# Designing a Minibinder Against a DUF1330 Domain Protein

A glutamate on one of the target's helices stands out at this site: a negative charge that several binder residues reach at once. The target is a DUF1330 domain-containing protein from Bradyrhizobium, and the binder is a minibinder of 63 residues. Structures and outcomes alike were computed, with binding judged from the predicted interfaces; nothing was measured.

Target sequence: MKTRYSVTLAMLAGFGLGAIAVQGLNAQATPPVYQVVEIEPSDMETYLKDYVPKAQAAIKSAGGKFLAAGGKTTTIEGEPPKPRIVIQQWDSVEKIKAYRDSAAFKELLPLRNKLAKFRSFAVEGLPQ

Starting binder sequence: QHSHYSDYFDEMQRKMKEAREKGLSGDEAKDYLIDNLDSIFDKDDPIFRQFLYEFVQDQDRKQ

In silico complex, binder last:
Amino acid sequence: MKTRYSVTLAMLAGFGLGAIAVQGLNAQATPPVYQVVEIEPSDMETYLKDYVPKAQAAIKSAGGKFLAAGGKTTTIEGEPPKPRIVIQQWDSVEKIKAYRDSAAFKELLPLRNKLAKFRSFAVEGLPQ
Amino acid sequence: QHSHYSDYFDEMQRKMKEAREKGLSGDEAKDYLIDNLDSIFDKDDPIFRQFLYEFVQDQDRKQ
Repeated sequence: MKTRYSVTLAMLAGFGLGAIAVQGLNAQATPPVYQVVEIEPSDMETYLKDYVPKAQAAIKSAGGKFLAAGGKTTTIEGEPPKPRIVIQQWDSVEKIKAYRDSAAFKELLPLRNKLAKFRSFAVEGLPQ
Repeated sequence: QHSHYSDYFDEMQRKMKEAREKGLSGDEAKDYLIDNLDSIFDKDDPIFRQFLYEFVQDQDRKQ
């Protein structure tokens, strides 16, 4: 004995306001970029004391957003990560380059070079 | 010098010494710092909390 039934899901579709609001929230010209920074401090205490607070303030002022700033890492596969990992969101690679050309970055550069080795790259993000 | 955290680094070291004297380390020491640092620290800032994690890890390594 088969019992057949049809469930008609009546949905009220709000086209106007919903579509406009979603479109307005997604009106971003380009996808974000993410800068991954791998850091090997030579003197972690001095690096944390003298460099990190200054660098974080300068990066935030230049438009960088921190997504990770030296948090605990867990190796899932392969070689362990470098001792400190930073992930930053930027509007574009051009904004990253502008920061690196800035007076703020250049003032920090001697301390930066003294206290750590850096490797960094940017990757284009998915559209938001 | 215009950084928020460098101005208070000595207080962080003092509170870490207190935590160590109580036998605290790792996450327990980090929690002690969050609870006992001056109210001018932005303890709800997730960037500051990761900075504290790193600070505590470095202090523990030097034991």

The glutamate is the target's Glu45. Near it on the target's helices lie Met44, Leu48, Lys49, Val52, Pro53, Gln56 and Lys60. Phe66, Ala69 and Arg84 sit on strands, and Gly70 and Gly71 in a loop. In the starting model, binder helices 1 and 3 covered this surface. Binder Gln13 and Lys62 engaged Glu45 favorably, while binder Asp58 brought a like charge close to it. Each trial below was compared with the best design so far, called the parent sequence.

## Trial 1. Binder positions 47 and 51

Two mutations in helix 3 were made together: isoleucine 47 to leucine and phenylalanine 51 to tyrosine. Ile47 had packed on target Phe66, and Phe51 on target Leu48 and Val52. For the double variant, the predicted strength of binding grew, and it became the parent sequence. Leu47 touched Gln56 as well as Phe66. Tyr51 added Pro53 and a hydrogen bond to the backbone of Leu48. The wider contacts may explain the gain, but the two mutations cannot be separated here.

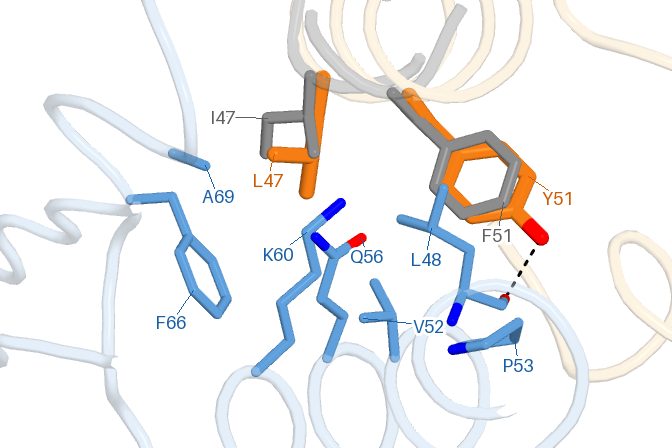
Binder mutations isoleucine 47 to leucine and phenylalanine 51 to tyrosine, with the old side chains in gray, the new ones in orange, and target residues including Leu48, Val52, Pro53, Gln56 and Phe66 in blue. Only one of the repeated predictions is pictured each time, with dashes for its possible hydrogen bonds; the text follows the consensus of the predictions, so the two can differ.

## Trial 2. Binder positions 9 and 58

Phenylalanine 9 to tryptophan, in helix 1, was paired with aspartate 58 to tyrosine, in helix 3. Phe9 had packed on target Glu45 and Lys49; Asp58 had touched Met44 with its charge uncomfortably near Glu45. For this variant, we'd expect binding to be weaker than the parent's, so the parent sequence stayed. Trp9 added contact with Leu48, and Tyr58 packed on Met44, Glu45 and Leu48 while hydrogen-bonding to Glu45. Binder Gln13 lost its own hydrogen bond to Glu45. The contacts, mostly gains, do not account for the result.

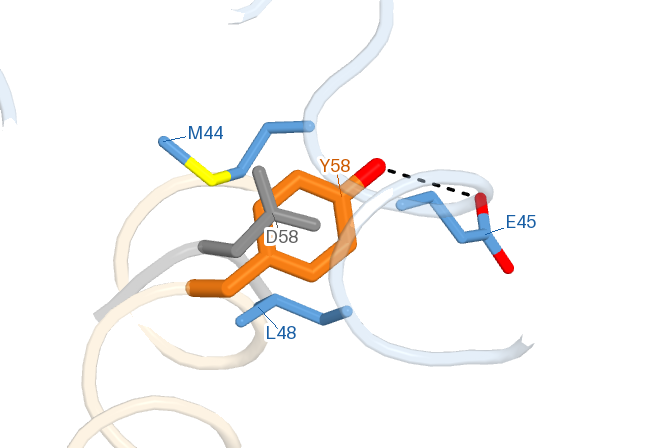
Binder mutation aspartate 58 to tyrosine beside target Met44, Glu45 and Leu48.

## Trial 3. Binder positions 5 and 9

Two aromatic residues of helix 1 were cut back: tyrosine 5 to leucine and phenylalanine 9 to alanine. Tyr5 had packed on target Pro53, and Phe9 on Glu45 and Lys49. Binding to the target probably deteriorated badly, and the parent sequence was kept. The model gave no trustworthy placement for the variant, so its new contacts cannot be read. Lost aromatic surface on helix 1 is a plausible cause, though the share of each mutation is unknown.

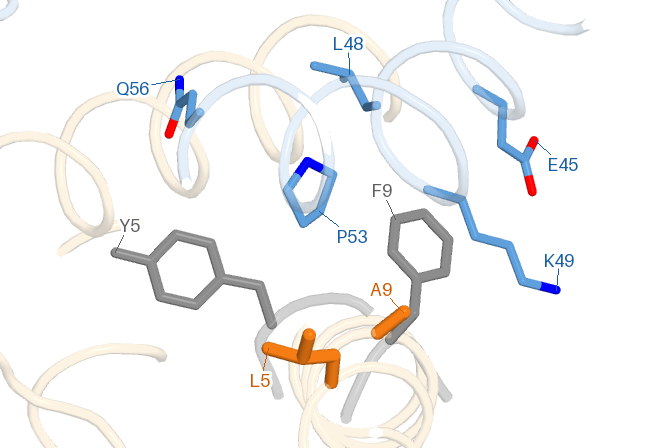
Binder mutations tyrosine 5 to leucine and phenylalanine 9 to alanine, with the variant laid onto the earlier design's pose, near target Glu45, Leu48, Lys49 and Pro53.

## Trial 4. Binder positions 9 and 58 again

Phenylalanine 9 to tryptophan returned, now with aspartate 58 to valine. The old contacts were those of trial 2: Phe9 on target Glu45 and Lys49, Asp58 on Met44 and close to Glu45. The predicted affinity of this variant, set against the parent's, came out ahead, and both mutations were carried forward. Trp9 again reached Leu48, and Val58 packed on Met44 and Glu45. Binder Gln59 gained a hydrogen bond to Glu45 as Gln13 lost one. Removing the like charge probably helped. Since trial 2 shared the tryptophan, the comparison favors valine over tyrosine at 58.

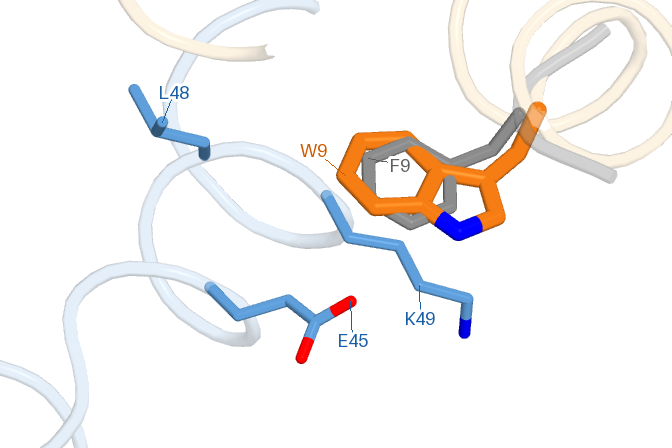
Binder mutation phenylalanine 9 to tryptophan against target Glu45, Leu48 and Lys49.

## Trial 5. Binder position 50

The single mutation was glutamine 50 to tyrosine, in the middle of helix 3. Gln50 had made a hydrogen bond to the backbone of target Gly70. The variant was thought to leave this binder far less able to bind the target, and the parent sequence stood. No reliable pose came out of the model. Tyrosine's bulk was probably too much beside the glycine loop, an inference that no contacts can confirm.

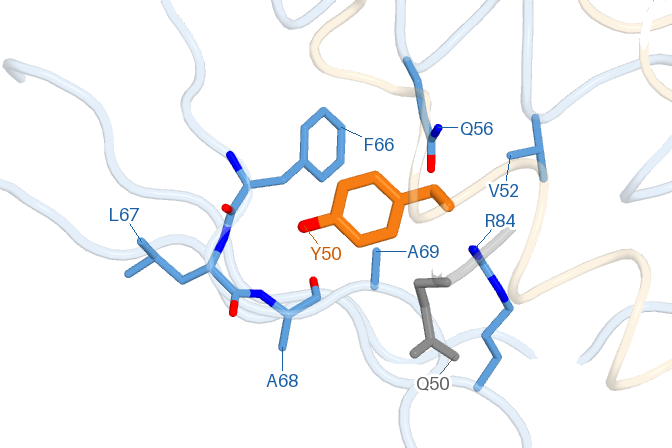
Binder mutation glutamine 50 to tyrosine, with the variant laid onto the earlier design's pose, near target Phe66, Ala69 and Arg84.

## Trial 6. Binder positions 5 and 58

Tyrosine 5 to proline, in helix 1, was combined with valine 58 to tyrosine, in helix 3. Tyr5 had packed on target Pro53, and Val58 on Met44 and Glu45. The binder with both mutations was predicted to underperform the parent sequence, which was retained. Pro5 made only a marginal contact with Lys49. Tyr58 kept its neighbors and hydrogen-bonded to Glu45, but binder Gln59 lost its bond to that same residue. Tyr58 may simply have replaced one polar contact with another, while the aromatic contact at position 5 disappeared.

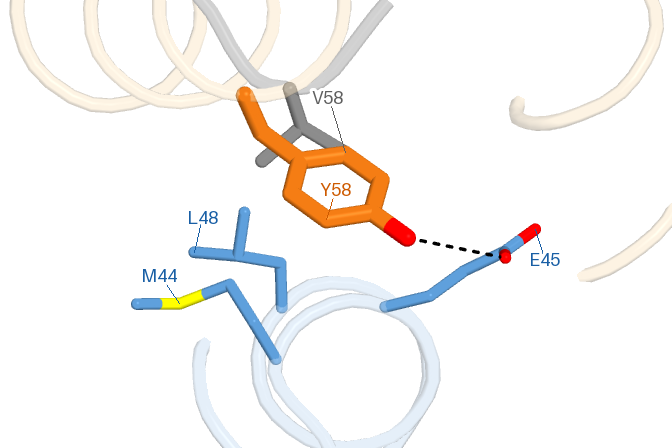
Binder mutation valine 58 to tyrosine beside target Met44, Glu45 and Leu48.

## Trial 7. Binder position 50 again

Glutamine 50 to serine tested a much smaller polar side chain where Gln50 had bonded to the backbone of target Gly70. For the serine variant, the predicted strength of binding persisted, about level with the parent's, and the parent sequence was not replaced. Ser50 made its hydrogen bond to the backbone of Ala69 instead, and binder Tyr53 now packed on Gly71 and Lys72. A small side chain that still offers a hydrogen bond seems tolerable here.

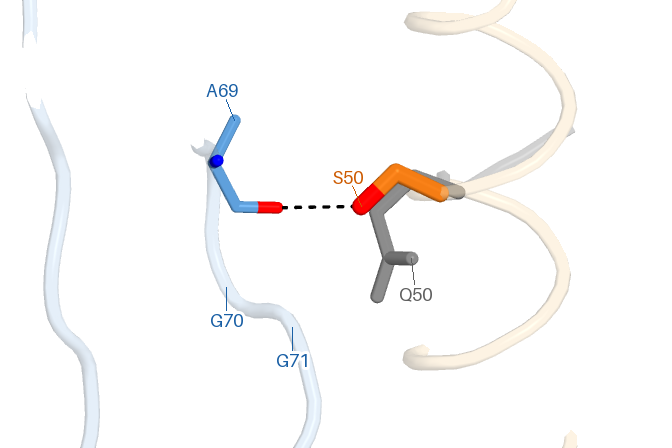
Binder mutation glutamine 50 to serine near target Ala69, Gly70 and Gly71.

## Trial 8. Binder positions 58 and 62

Valine 58 to glycine and lysine 62 to arginine both fell near the end of helix 3. Val58 had packed on target Met44 and Glu45, and Lys62 had packed on Glu45 and formed a salt bridge with it. For this variant, we'd expect binding to be far weaker than the parent's, and the parent sequence remained. The predicted pose was too uncertain to interpret. Glycine has no side chain to pack and loosens helices, so it is a likely contributor; arginine keeps the positive charge, but its effect was not isolated.

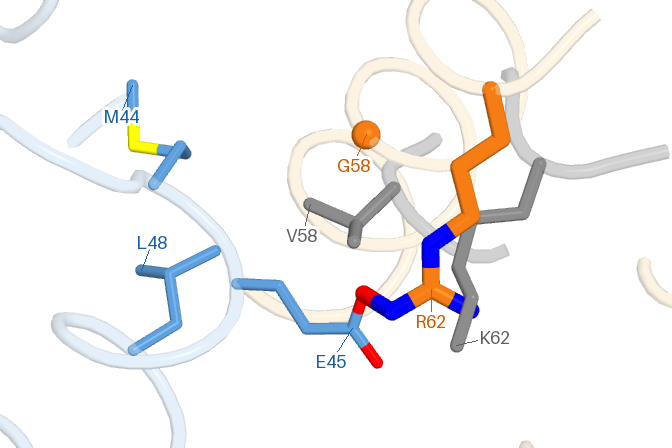
Binder mutations valine 58 to glycine and lysine 62 to arginine near target Met44, Glu45 and Leu48.

## Trial 9. Binder position 54

Glutamate 54 to leucine, in helix 3, replaced a charged residue that had packed on target Leu48, Gly70 and Arg84 and formed a salt bridge with Arg84. Binding to the target probably deteriorated, so the parent sequence was kept. Leu54 touched the same three residues, but the salt bridge was gone. The binder's pose shifted, and Gln13 regained a hydrogen bond to Glu45. The likely reason for the loss is that leucine left the charge of Arg84 unpaired.

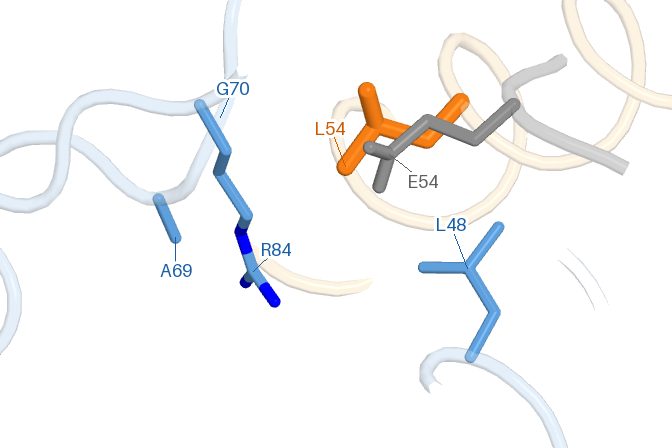
Binder mutation glutamate 54 to leucine near target Leu48, Ala69, Gly70 and Arg84.

## Trial 10. Binder position 51

Tyrosine 51 to phenylalanine removed a single hydroxyl. Tyr51 had bonded to the backbone of target Leu48 and packed on Leu48, Val52 and Pro53. The predicted affinity of the phenylalanine variant, set against the parent's, came out ahead, and it became the new parent sequence. Phe51 kept all three packing contacts without the hydrogen bond. The pose shifted, and binder Tyr8 gained a hydrogen bond to the backbone of Lys49. A purely nonpolar ring probably suits this largely nonpolar patch. The result also hints that leucine 47 mattered more to the gain in trial 1, though the rest of the binder had since changed.

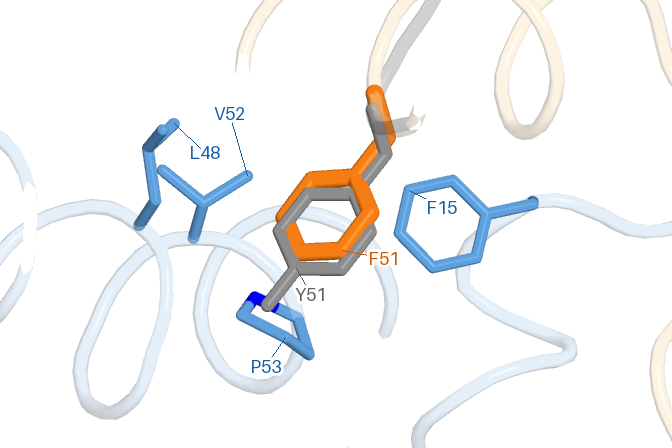
Binder mutation tyrosine 51 to phenylalanine, with the old binder laid onto the new pose, near target Phe15, Leu48, Val52 and Pro53.

## Trial 11. Binder position 58

Valine 58 to tyrosine was now tried alone. Val58 had packed on target Met44 and Glu45. The variant was thought to leave this binder far less able to bind the target, and the parent sequence stayed. Tyr58 touched the same two residues, but the pose moved. Binder Tyr8 and Gln59 lost their hydrogen bonds, to the backbone of Lys49 and to Glu45, and Lys62 no longer packed on Glu45. The larger, more polar side chain probably disturbed its neighbors more than it contributed.

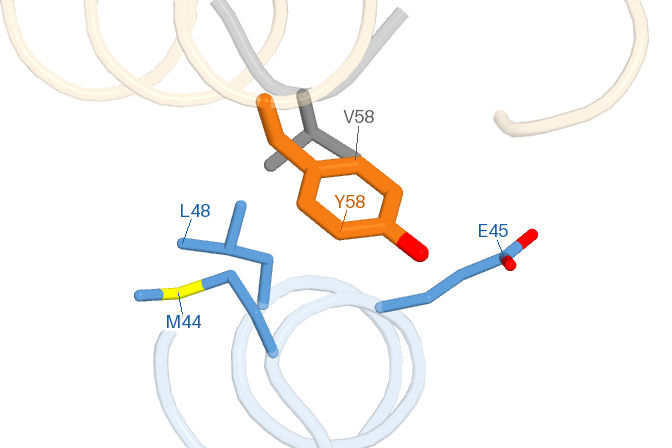
Binder mutation valine 58 to tyrosine beside target Met44, Glu45 and Leu48.

## Trial 12. Binder positions 3 and 50

Serine 3 to tyrosine, in the leading loop, accompanied glutamine 50 to asparagine. Ser3 had made no steady contact; Gln50 had packed on target Gly70 and bonded to its backbone. The double variant was predicted to underperform the parent sequence, which was retained. Tyr3 only grazed Pro53, and Asn50 bonded to the backbone of Ala69. With the pose shifted, binder Tyr8 lost its hydrogen bond to the backbone of Lys49, and binder Asp45 its salt bridge with Lys60. Those losses may explain the result, but neither mutation can be blamed alone.

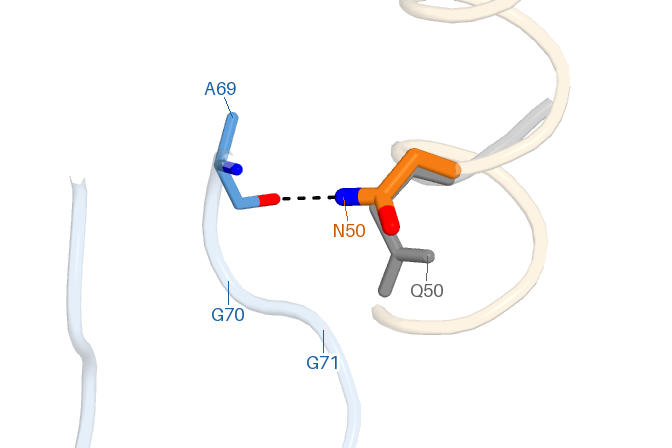
Binder mutation glutamine 50 to asparagine near target Ala69, Gly70 and Gly71.

## Trial 13. Binder position 62

Lysine 62 to histidine changed the residue that had packed on target Glu45 and paired with its charge. For the histidine variant, the predicted strength of binding shrank, and the parent sequence held. His62 made no lasting contact, and the pose shifted. Histidine is shorter than lysine and often uncharged, so it is probably a poorer partner for Glu45.

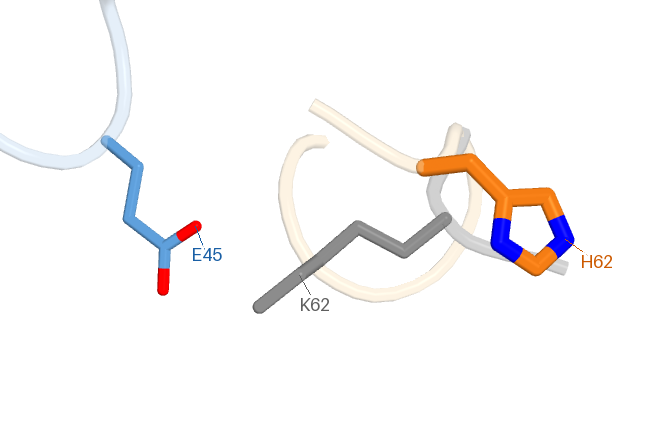
Binder mutation lysine 62 to histidine near target Glu45.

## Trial 14. Binder position 8

Tyrosine 8 to histidine, in helix 1, altered the side chain that had hydrogen-bonded to the backbone of target Lys49. For this variant, we'd expect binding to be weaker than the parent's, so the parent sequence was kept. His8 held no steady contact, and as the pose shifted, binder Asp45 lost its salt bridge with Lys60. Losing two polar contacts is the likely reason.

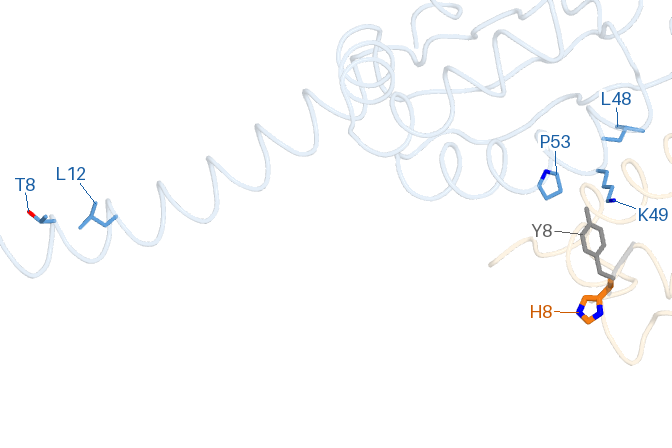
Binder mutation tyrosine 8 to histidine near target Leu48, Lys49 and Pro53.

## Trial 15. Binder position 9

Tryptophan 9 to serine removed the large ring that had packed on target Glu45, Leu48 and Lys49. Binding to the target probably deteriorated severely, and the parent sequence stayed. Ser9 hydrogen-bonded to the backbone of Lys49, while binder Tyr8 lost its own bond there. One polar contact probably could not make up for so much lost packing surface.

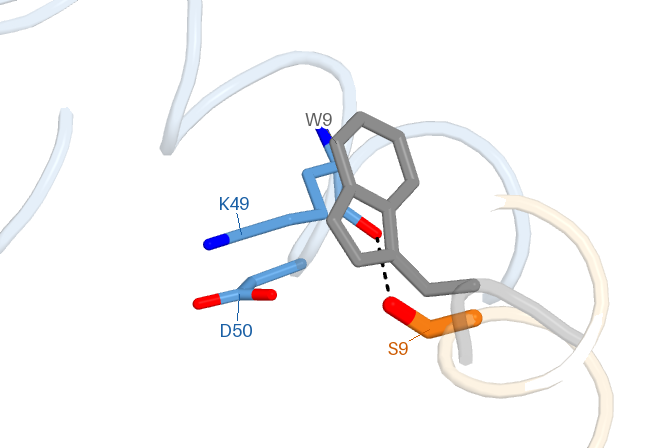
Binder mutation tryptophan 9 to serine, with the old binder laid onto the new pose, near target Lys49 and Asp50.

## Trial 16. Binder position 40

Isoleucine 40 to methionine swapped one nonpolar loop residue for another. Ile40 had made no steady contact with the target. The predicted affinity of the methionine variant, set against the parent's, came out about even, and the parent sequence was not replaced. Met40 made no steady contact either, although binder Gln13 gained a hydrogen bond to Glu45. A similar side chain away from the main contacts would be expected to matter little.

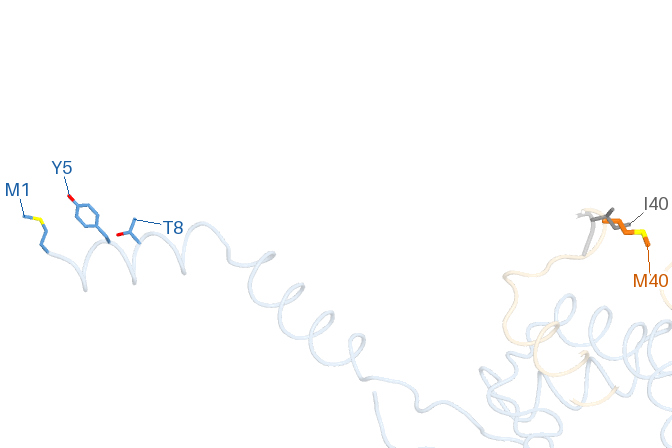
Binder mutation isoleucine 40 to methionine near target Met1, Tyr5 and Thr8.

## Trial 17. Binder position 47

Leucine 47 to asparagine put a polar side chain where Leu47 had packed on target Gln56 and Phe66. The variant was thought to leave this binder far less able to bind the target, and the parent sequence remained. Asn47 still touched Phe66 and reached Lys60, but lost Gln56, and binder Tyr8 lost its hydrogen bond to the backbone of Lys49. A polar amide is probably a poor match for the aromatic ring of Phe66.

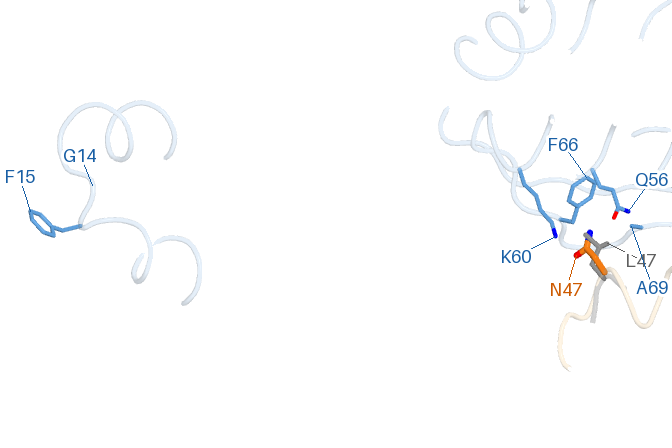
Binder mutation leucine 47 to asparagine near target Gln56, Lys60 and Phe66.

## Trial 18. Binder positions 28 and 50

Glutamate 28 to alanine, in helix 2, was joined with glutamine 50 to asparagine. Glu28 had made no steady contact; Gln50 had packed on target Gly70 and bonded to its backbone. The binder with both mutations was predicted to match the parent sequence roughly, and the parent was kept. Ala28 touched nothing steadily, and Asn50 bonded to the backbone of Ala69. Binder Tyr53 gained contact with Gly71, while Asp45 lost its salt bridge with Lys60. These exchanges may have balanced out.

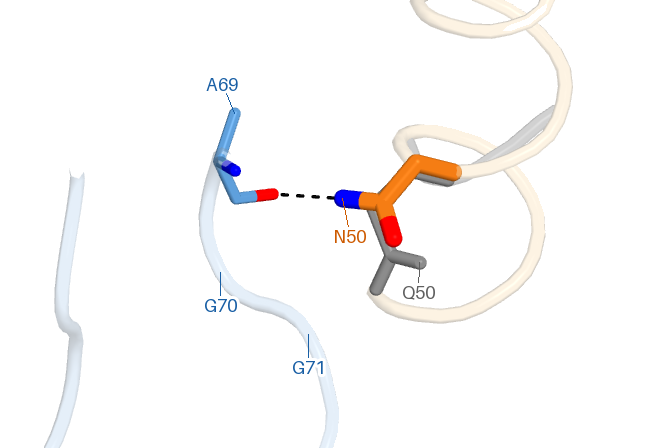
Binder mutation glutamine 50 to asparagine near target Ala69, Gly70 and Gly71.

## The final design

The best design overall was the parent sequence set in trial 10. It carried leucine 47, tryptophan 9 and valine 58, with phenylalanine at 51 as in the starting binder. Its binding was predicted to be far stronger than the starting design's.

Final binder sequence: QHSHYSDYWDEMQRKMKEAREKGLSGDEAKDYLIDNLDSIFDKDDPLFRQFLYEFVQVQDRKQ

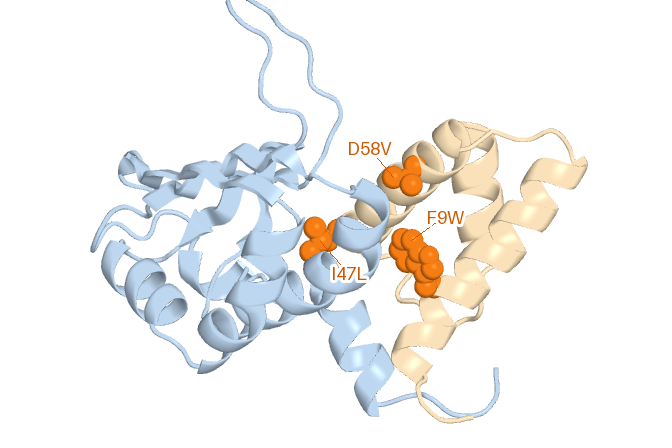
The whole final complex, with the target in pale blue, the binder in pale orange, and the side chains that differ from the start as orange spheres.

## What this target wants from a binder

The predictions favored a broad nonpolar face on the binder, framed by well-placed charges. Position 9 called for a large aromatic: serine was very costly, and alanine failed alongside a second mutation. Position 47 favored leucine against Phe66 and rejected asparagine. Position 51 favored phenylalanine over tyrosine on Leu48, Val52 and Pro53.

Around Glu45, position 58 favored valine. Tyrosine lost there alone and in both pairings, and glycine failed in a pair. Position 62 favored lysine over histidine, with arginine unresolved. Position 54 needed its negative charge for Arg84, and position 8 favored tyrosine, which could bond to the backbone of Lys49.

Beside the glycine loop, position 50 favored a modest polar side chain. Glutamine and serine were about equal, asparagine gave mixed results in pairs, and tyrosine was strongly disfavored. Position 5 remains uncertain, since it was changed only in pairs.

The predictions advise against placing negative charge near Glu45, polar groups against Phe66, or bulk beside the glycines. They also show that an added contact is no guarantee of a gain when neighboring contacts are lost.